Reshaping an antibody against the flagellar protein FliT

The antibody in this series covers a helical surface of FliT, a flagellar protein from Gammaproteobacteria. Two stretches of the target form this surface, mixing acidic and basic side chains with small polar and hydrophobic ones.

The target sequence is: MSVIPASFTSLVRTRRSLEKAYQSGDWESVREVDVLLGDCLNRAFDDSDRDTTVLIEELEKVLRLYANIVSTLPVQGVAADLKIGNTLQNNPPLD

The starting antibody Fv is: VH: QVQLQQSGPRLVRPSQTLSLTCAISGDSVTSVTAGWSWIRQSPSRGLEWLGRTSYRSRWRNDYAVSVKSRITVNPDTSRNQFTLQLNSVTPEDTALYYCARDDQPKDNLDIWGQGTLVTVSS VL: QSALTQPASVSGSPGQSITISCTGTSSDDDGLAFVSWYQQHPDKAPKVLLYEDSSRASGVSSRFSGSKSGNTASLTISGLQAEDQADYHCSSGFFDTGRVFGGGTKLTVL

Modelled complex:
């Protein structure tokens, strides 16, 4: 029926939730969604039905969002607590 | 294997507080991918999600608008359980109450308790 | 705000396929809300059948399948069997919002 994997849809929904939390300045929600985003990324990249081109485009959006979050947050460790964001900034997927 | 075991009184008088407990085995109430929900079922309203507590970086509670002014869902980490408190009950609150695990990355209720029929009556 | 509409009842004969619809009255803005489906036999708790629109929960027969198009999700049961006679509920929610259920559909196997 749908050619879009559920794992990709979940990743997009979670990225949009993170963006909404960031835009509203809800830093507690940013930390909460960051935890769930890790699971979503693992599922999306492990999905045998994945469309790699589309997935990389979504990852670029995720990376830009985290770059904005890191540049905006107070020094007091919120950026350091974003485990998925730190992993992605340090180990970007190839291709 | 994850299991949810419910307990609590089955009869509550109008205007009192309904309190139910859901004990968790095989998982932790602090699981960062889970939410812990209460749902009720009645012939007139079908299944109705009431609220949820979940932990990731902090405890977060989400409540249905219909009961938000009267409901509290509390975790108890020392006993690995969570509770429902519904204040100021009326006979309209008579229902079969369920607790359930919310698998938050996948947005579904994958484990349910056995159900507790609560009657609100004089 | 959100409401999910299901038919009150459906029926089928053994071996047939039946489909139960679940339609939202308020569309998700981006069409990304997941629907999950639950089977409930009399006097028992609901049991998840499908999540993420079409993914089967562990142990669920491949006779159960799901789809979603626009505002309507569908549960299809192929090769209908007597034990499929139950109530079926659709639900939609998200981890940072609430959850809603459809009114439920009673499936009768004739």

Residues are numbered sequentially along each chain, not by an antibody numbering scheme. Every structure and every effect on binding described here is a computer prediction, not a measurement. Each variant is built on the running best, initially the starting design, and compared with it.

The first variant, heavy-chain Arg58→His in CDR-H2, scores below the start. It trades a long, positive side chain for a shorter, mostly neutral ring. Neither design can be placed reliably on FliT, so contacts cannot explain the difference. Arg58 stays.

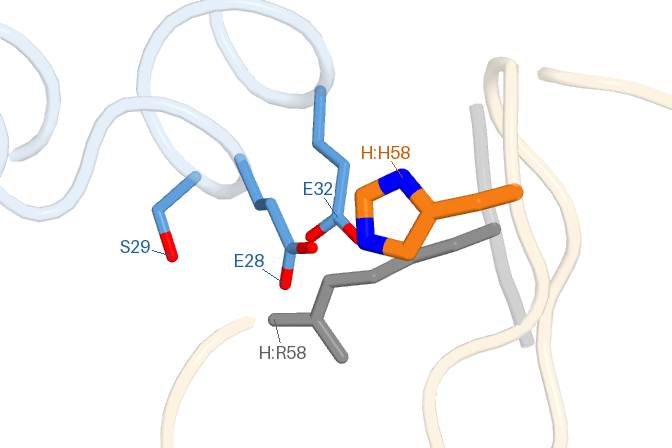
Heavy-chain Arg58→His is shown with target Glu28, Ser29 and Glu32, with the old side chain in gray, the new one in orange and target residues in blue. Here and below, any dashes link polar atoms that lie close in one sampled model; only those that persist from model to model count as bonds in the text.

Light-chain Phe34→Gln, in CDR-L1, is predicted to be advantageous. The antibody now takes a definite position on the target, with the glutamine against target Thr9. A slim, neutral amide may suit this partly polar spot better than a bulky ring. This variant becomes the running best.

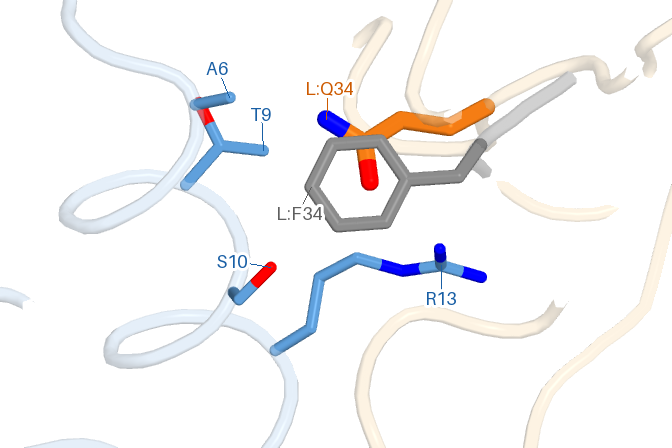
Light-chain Phe34→Gln is shown with target Ala6, Thr9, Ser10 and Arg13.

With heavy-chain Pro105→Ile in CDR-H3, the design is far more likely to bind, by the model. The proline rests on target Cys40, whereas the isoleucine reaches Leu36, Asp39 and Arg43. Light-chain Leu32 also gains contact with target Val12. The branched hydrocarbon probably fits well against the target's leucine and the carbon portions of its charged neighbours. The swap is carried forward.

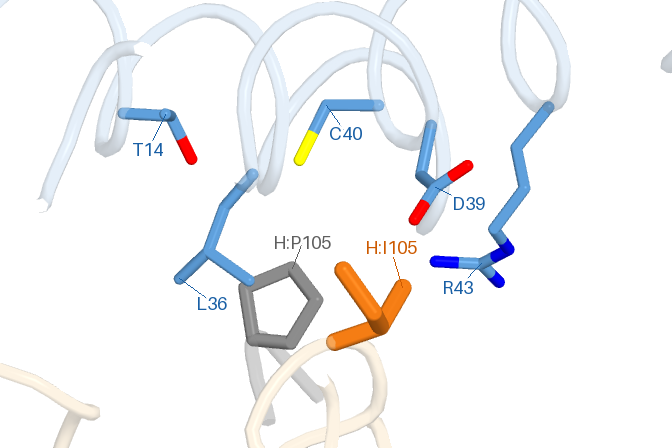
Heavy-chain Pro105→Ile appears with target Leu36, Asp39, Cys40 and Arg43.

Heavy-chain Arg60→Tyr, in CDR-H2, is expected to hurt badly. The arginine lies against target Glu32 and forms a salt bridge with it, while the tyrosine variant has no dependable placement. Losing that charge pair is a likely cause, and Arg60 is kept.

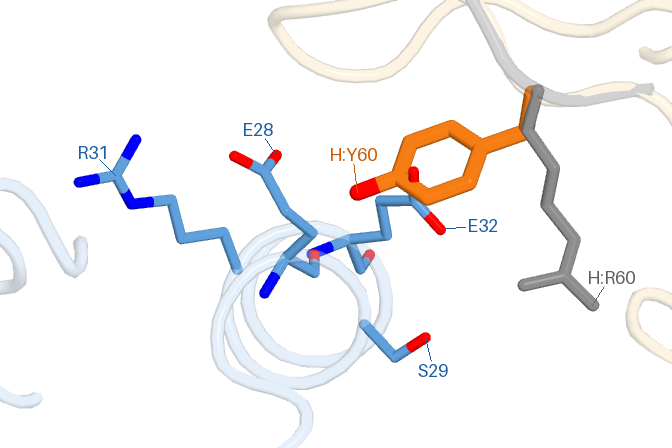
Heavy-chain Arg60→Tyr is laid onto the earlier design's pose, beside target Glu28, Arg31 and Glu32.

A variant combining light-chain Asp29→Ser, Leu32→Val and Phe95→Ile scores far below the running best. In CDR-L1, Asp29 forms salt bridges with target Arg13 and Arg16, and Leu32 touches target Thr9, Val12 and Arg13. In CDR-L3, Phe95 covers target Thr14, Val33 and Leu36. With all three shortened, the model finds no convincing complex. No single swap can be blamed, and all are dropped.

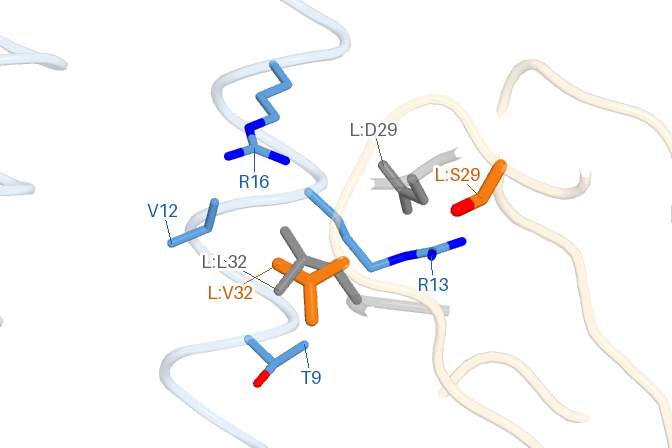
Light-chain Leu32→Val and Asp29→Ser are shown with target Thr9, Val12, Arg13 and Arg16.

Heavy-chain Val32→Leu and Thr33→Glu, together with light-chain Leu32→Thr, give a much poorer predicted binder. In CDR-H1, Val32 sits on target Val35, and Thr33 grazes target Leu36 and Asp39. After the swaps, the antibody's position is uncertain. The glutamate might repel Asp39, or the light-chain threonine might lose the leucine's packing, but these effects cannot be separated. The running best stands.

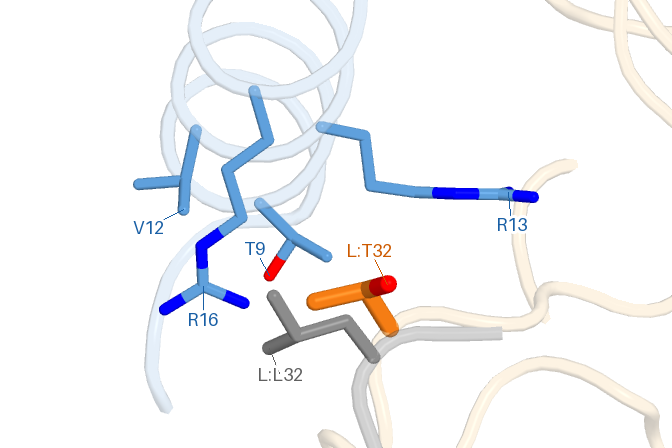
Light-chain Leu32→Thr appears with target Thr9, Val12, Arg13 and Arg16.

Light-chain Phe94→Pro, in CDR-L3, is predicted to be severely damaging. The phenylalanine lies against target Arg13 and Thr14, and the proline variant has no clear bound arrangement. Because proline restricts the backbone, a distorted loop may matter more than the missing ring. The swap is discarded.

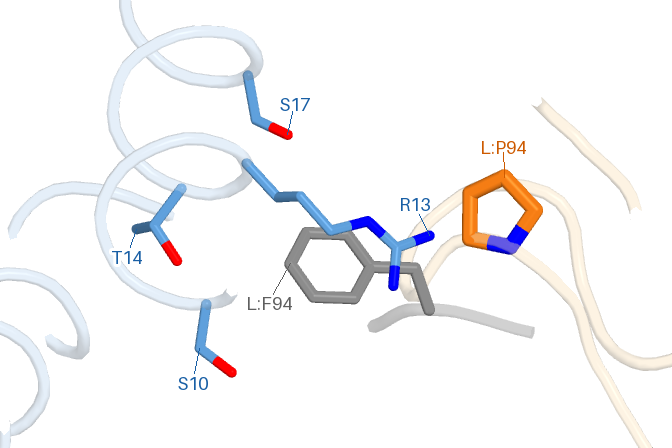
Light-chain Phe94→Pro is overlaid on the earlier design's pose, with target Ser10, Arg13, Thr14 and Ser17.

Heavy-chain Ser57→Arg, in CDR-H2, scores about level with the running best. The serine only brushes target Glu28, Arg31 and Glu32. The arginine leans on target Arg31 and Val35 and hydrogen-bonds to the backbone of Asp81. However, it brings positive charge near Arg31, and heavy-chain Arg56 loses its hydrogen bond to the backbone of target Glu32. Gains and costs seem to cancel, and Ser57 stays.

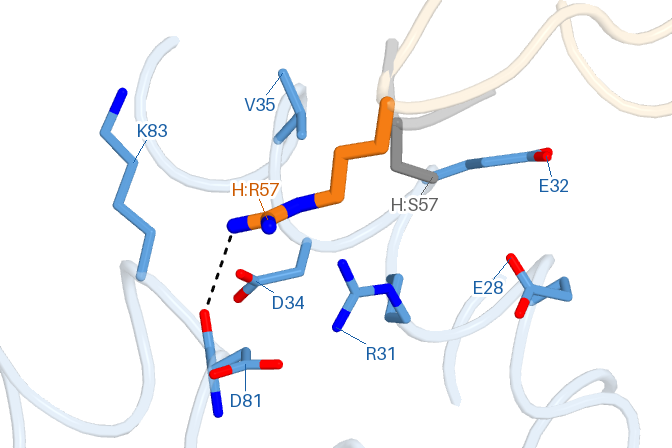
Heavy-chain Ser57→Arg is shown with target residues including Arg31, Glu32, Val35 and Asp81.

Light-chain Asp30→Glu, in CDR-L1, is predicted to be tolerated, with no real change. Both acids touch target Arg16, but only the aspartate forms a salt bridge with it. The extra length brings no evident benefit, and Asp30 is retained.

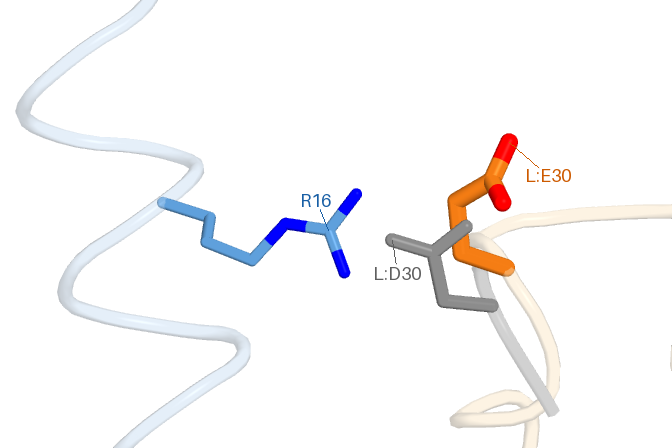
Light-chain Asp30→Glu appears beside target Arg16.

Light-chain Gln34→Glu makes the design far less likely to bind, by the model. In the running best, the glutamine touches target Thr9 and hydrogen-bonds to Ser10 and the backbone of Ala6. With glutamate, no reliable complex emerges. The two side chains have nearly the same shape, which suggests that this site needs the amide's hydrogen-bond donor or resists a negative charge. Gln34 stays.

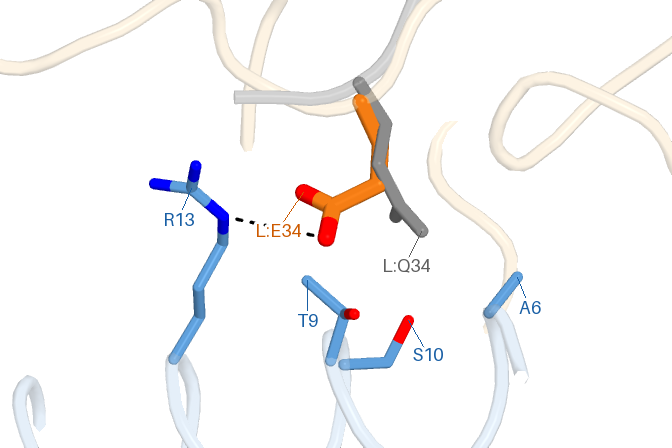
Light-chain Gln34→Glu is shown with target Ala6, Thr9, Ser10 and Arg13.

Light-chain Gly93→Leu, in CDR-L3, is expected to hurt greatly. The glycine makes only glancing contact with target Arg13, and the leucine variant cannot be placed with confidence. There may be no room for a large side chain, or the loop may need glycine's flexibility. The swap is dropped.

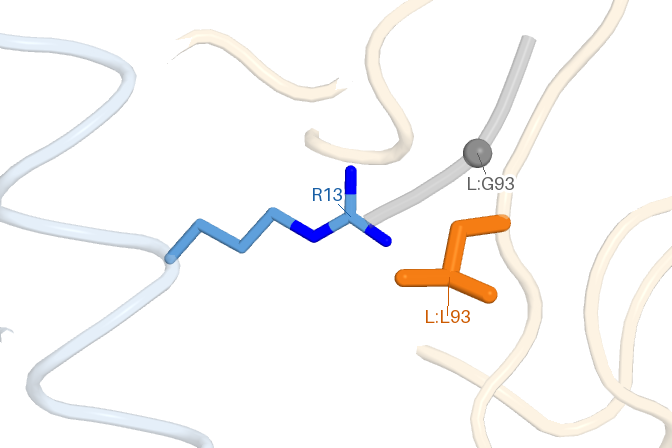
Light-chain Gly93→Leu appears beside target Arg13.

Taken together, heavy-chain Arg60→Tyr and light-chain Glu52→Ala and Phe94→Tyr score far below the running best. Glu52, in CDR-L2, touches target Ala6, hydrogen-bonds to Ser10 and forms a salt bridge with Arg43. The variant removes that acid, alters the ring beside target Arg13 and Thr14, and gives up the salt bridge to target Glu32, leaving no settled pose. Arg60→Tyr is already very damaging alone in the model, so this says little about the other two swaps. None is kept.

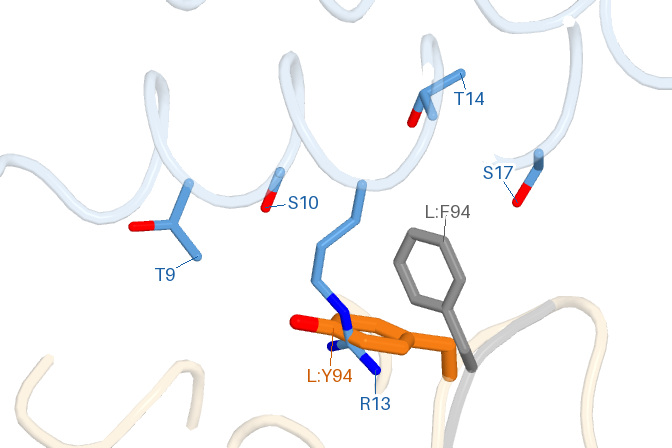
Light-chain Phe94→Tyr is laid onto the earlier design's pose, near target Ser10, Arg13, Thr14 and Ser17.

The variant with heavy-chain Lys106→Asp and light-chain Asp29→Val and Leu32→Asp is a far poorer predicted binder. Lys106, in CDR-H3, lies against target Arg43. The light-chain swaps remove an acid paired with target Arg13 and Arg16 and put a charge where leucine meets target Val12. Any of the three could contribute, and the modelled complex is too uncertain to tell. The running best is unchanged.

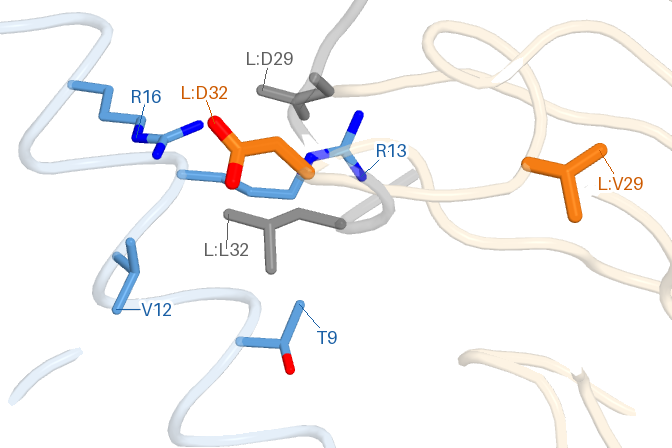
Light-chain Leu32→Asp and Asp29→Val are overlaid on the earlier design's pose, with target Thr9, Val12, Arg13 and Arg16.

Heavy-chain Lys106→Tyr, combined with light-chain Glu52→Ile and Phe94→Asp, gives a better predicted binder. Where the lysine meets target Arg43, the tyrosine rests on Ala6 and Ser10. The isoleucine gives up the glutamate's polar bonds and sits against target Ala6 and Thr9, while the aspartate only skims target Arg13. CDR-H3 gains backbone hydrogen bonds, from heavy-chain Gln104 to target Arg13 and from heavy-chain Ile105 to target Ser10 and Arg13.

In exchange, Ile105 leaves target Asp39, light-chain Asp29 loses its salt bridge to target Arg13, and light-chain Leu32 leaves target Thr9. The benefit may come from a better-seated CDR-H3, though no one swap can be credited. All three enter the running best.

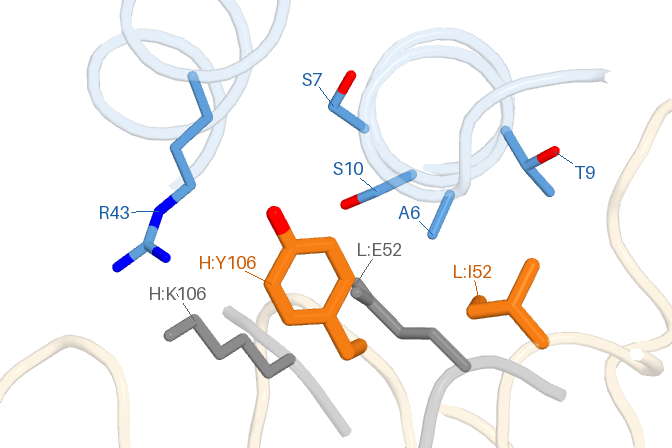
Light-chain Glu52→Ile and heavy-chain Lys106→Tyr are shown with target Ala6, Thr9, Ser10 and Arg43.

Light-chain Phe95→Ser is predicted to be damaging. The ring now spans target Arg13, Ser17, Val33 and Leu36, whereas serine makes no lasting contact. Target Arg13 also loses its backbone hydrogen bond with heavy-chain Gln104 and its packing with heavy-chain Asp107, suggesting that the ring helps organize its surroundings. A new hydrogen bond from heavy-chain Ser57 to target Glu28 apparently does not compensate, and Phe95 stays.

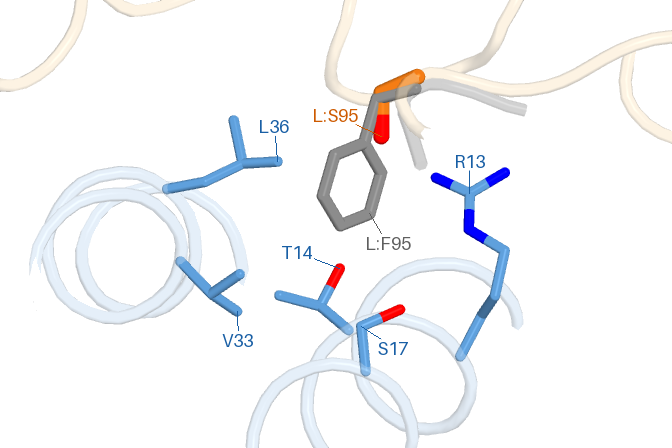
Light-chain Phe95→Ser appears with target Arg13, Ser17, Val33 and Leu36.

The best design overall carries heavy-chain Pro105→Ile and Lys106→Tyr, with light-chain Phe34→Gln, Glu52→Ile and Phe94→Asp. It scores far above the start, and its interface is predicted with confidence.

Its sequence is: VH: QVQLQQSGPRLVRPSQTLSLTCAISGDSVTSVTAGWSWIRQSPSRGLEWLGRTSYRSRWRNDYAVSVKSRITVNPDTSRNQFTLQLNSVTPEDTALYYCARDDQIYDNLDIWGQGTLVTVSS VL: QSALTQPASVSGSPGQSITISCTGTSSDDDGLAQVSWYQQHPDKAPKVLLYIDSSRASGVSSRFSGSKSGNTASLTISGLQAEDQADYHCSSGDFDTGRVFGGGTKLTVL

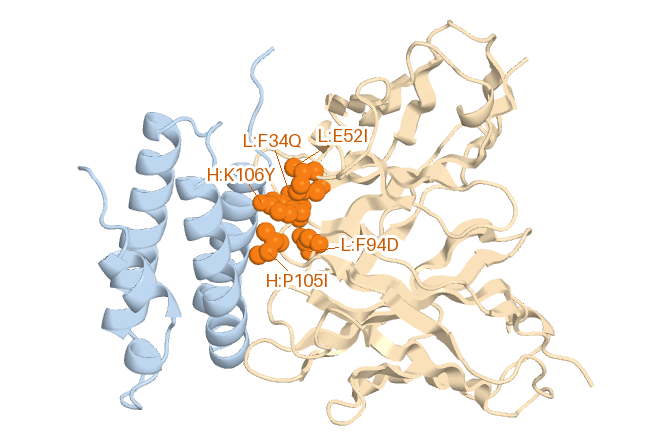
The whole final complex is shown with the target in pale blue, the binder in pale orange and the side chains that differ from the start as orange spheres.

On this face of FliT, the predictions favor substantial hydrophobic side chains around target Leu36: a branched one at heavy-chain position 105 and an aromatic one at light-chain position 95. Near target Ala6, Thr9 and Ser10, they favor uncharged residues. Glutamine is preferred to phenylalanine or glutamate at light-chain position 34, although it is not among the final design's main contacts. Heavy-chain Tyr106 and light-chain Ile52 cover that patch, but have support only as a set with light-chain Asp94.

Elsewhere, the predictions favor complementary charges. Heavy-chain Arg56, Arg58 and Arg60 gather at target Glu32, with Arg58 also pairing with target Glu28. Heavy-chain Asp107 and light-chain Asp30 meet target Arg13 and Arg16, respectively. By the model, the swaps to avoid are those that remove the positive charge at heavy-chain position 58 or 60, or that give the light chain an acid at 34, a bulky residue at 93, a proline at 94 or a small polar residue at 95.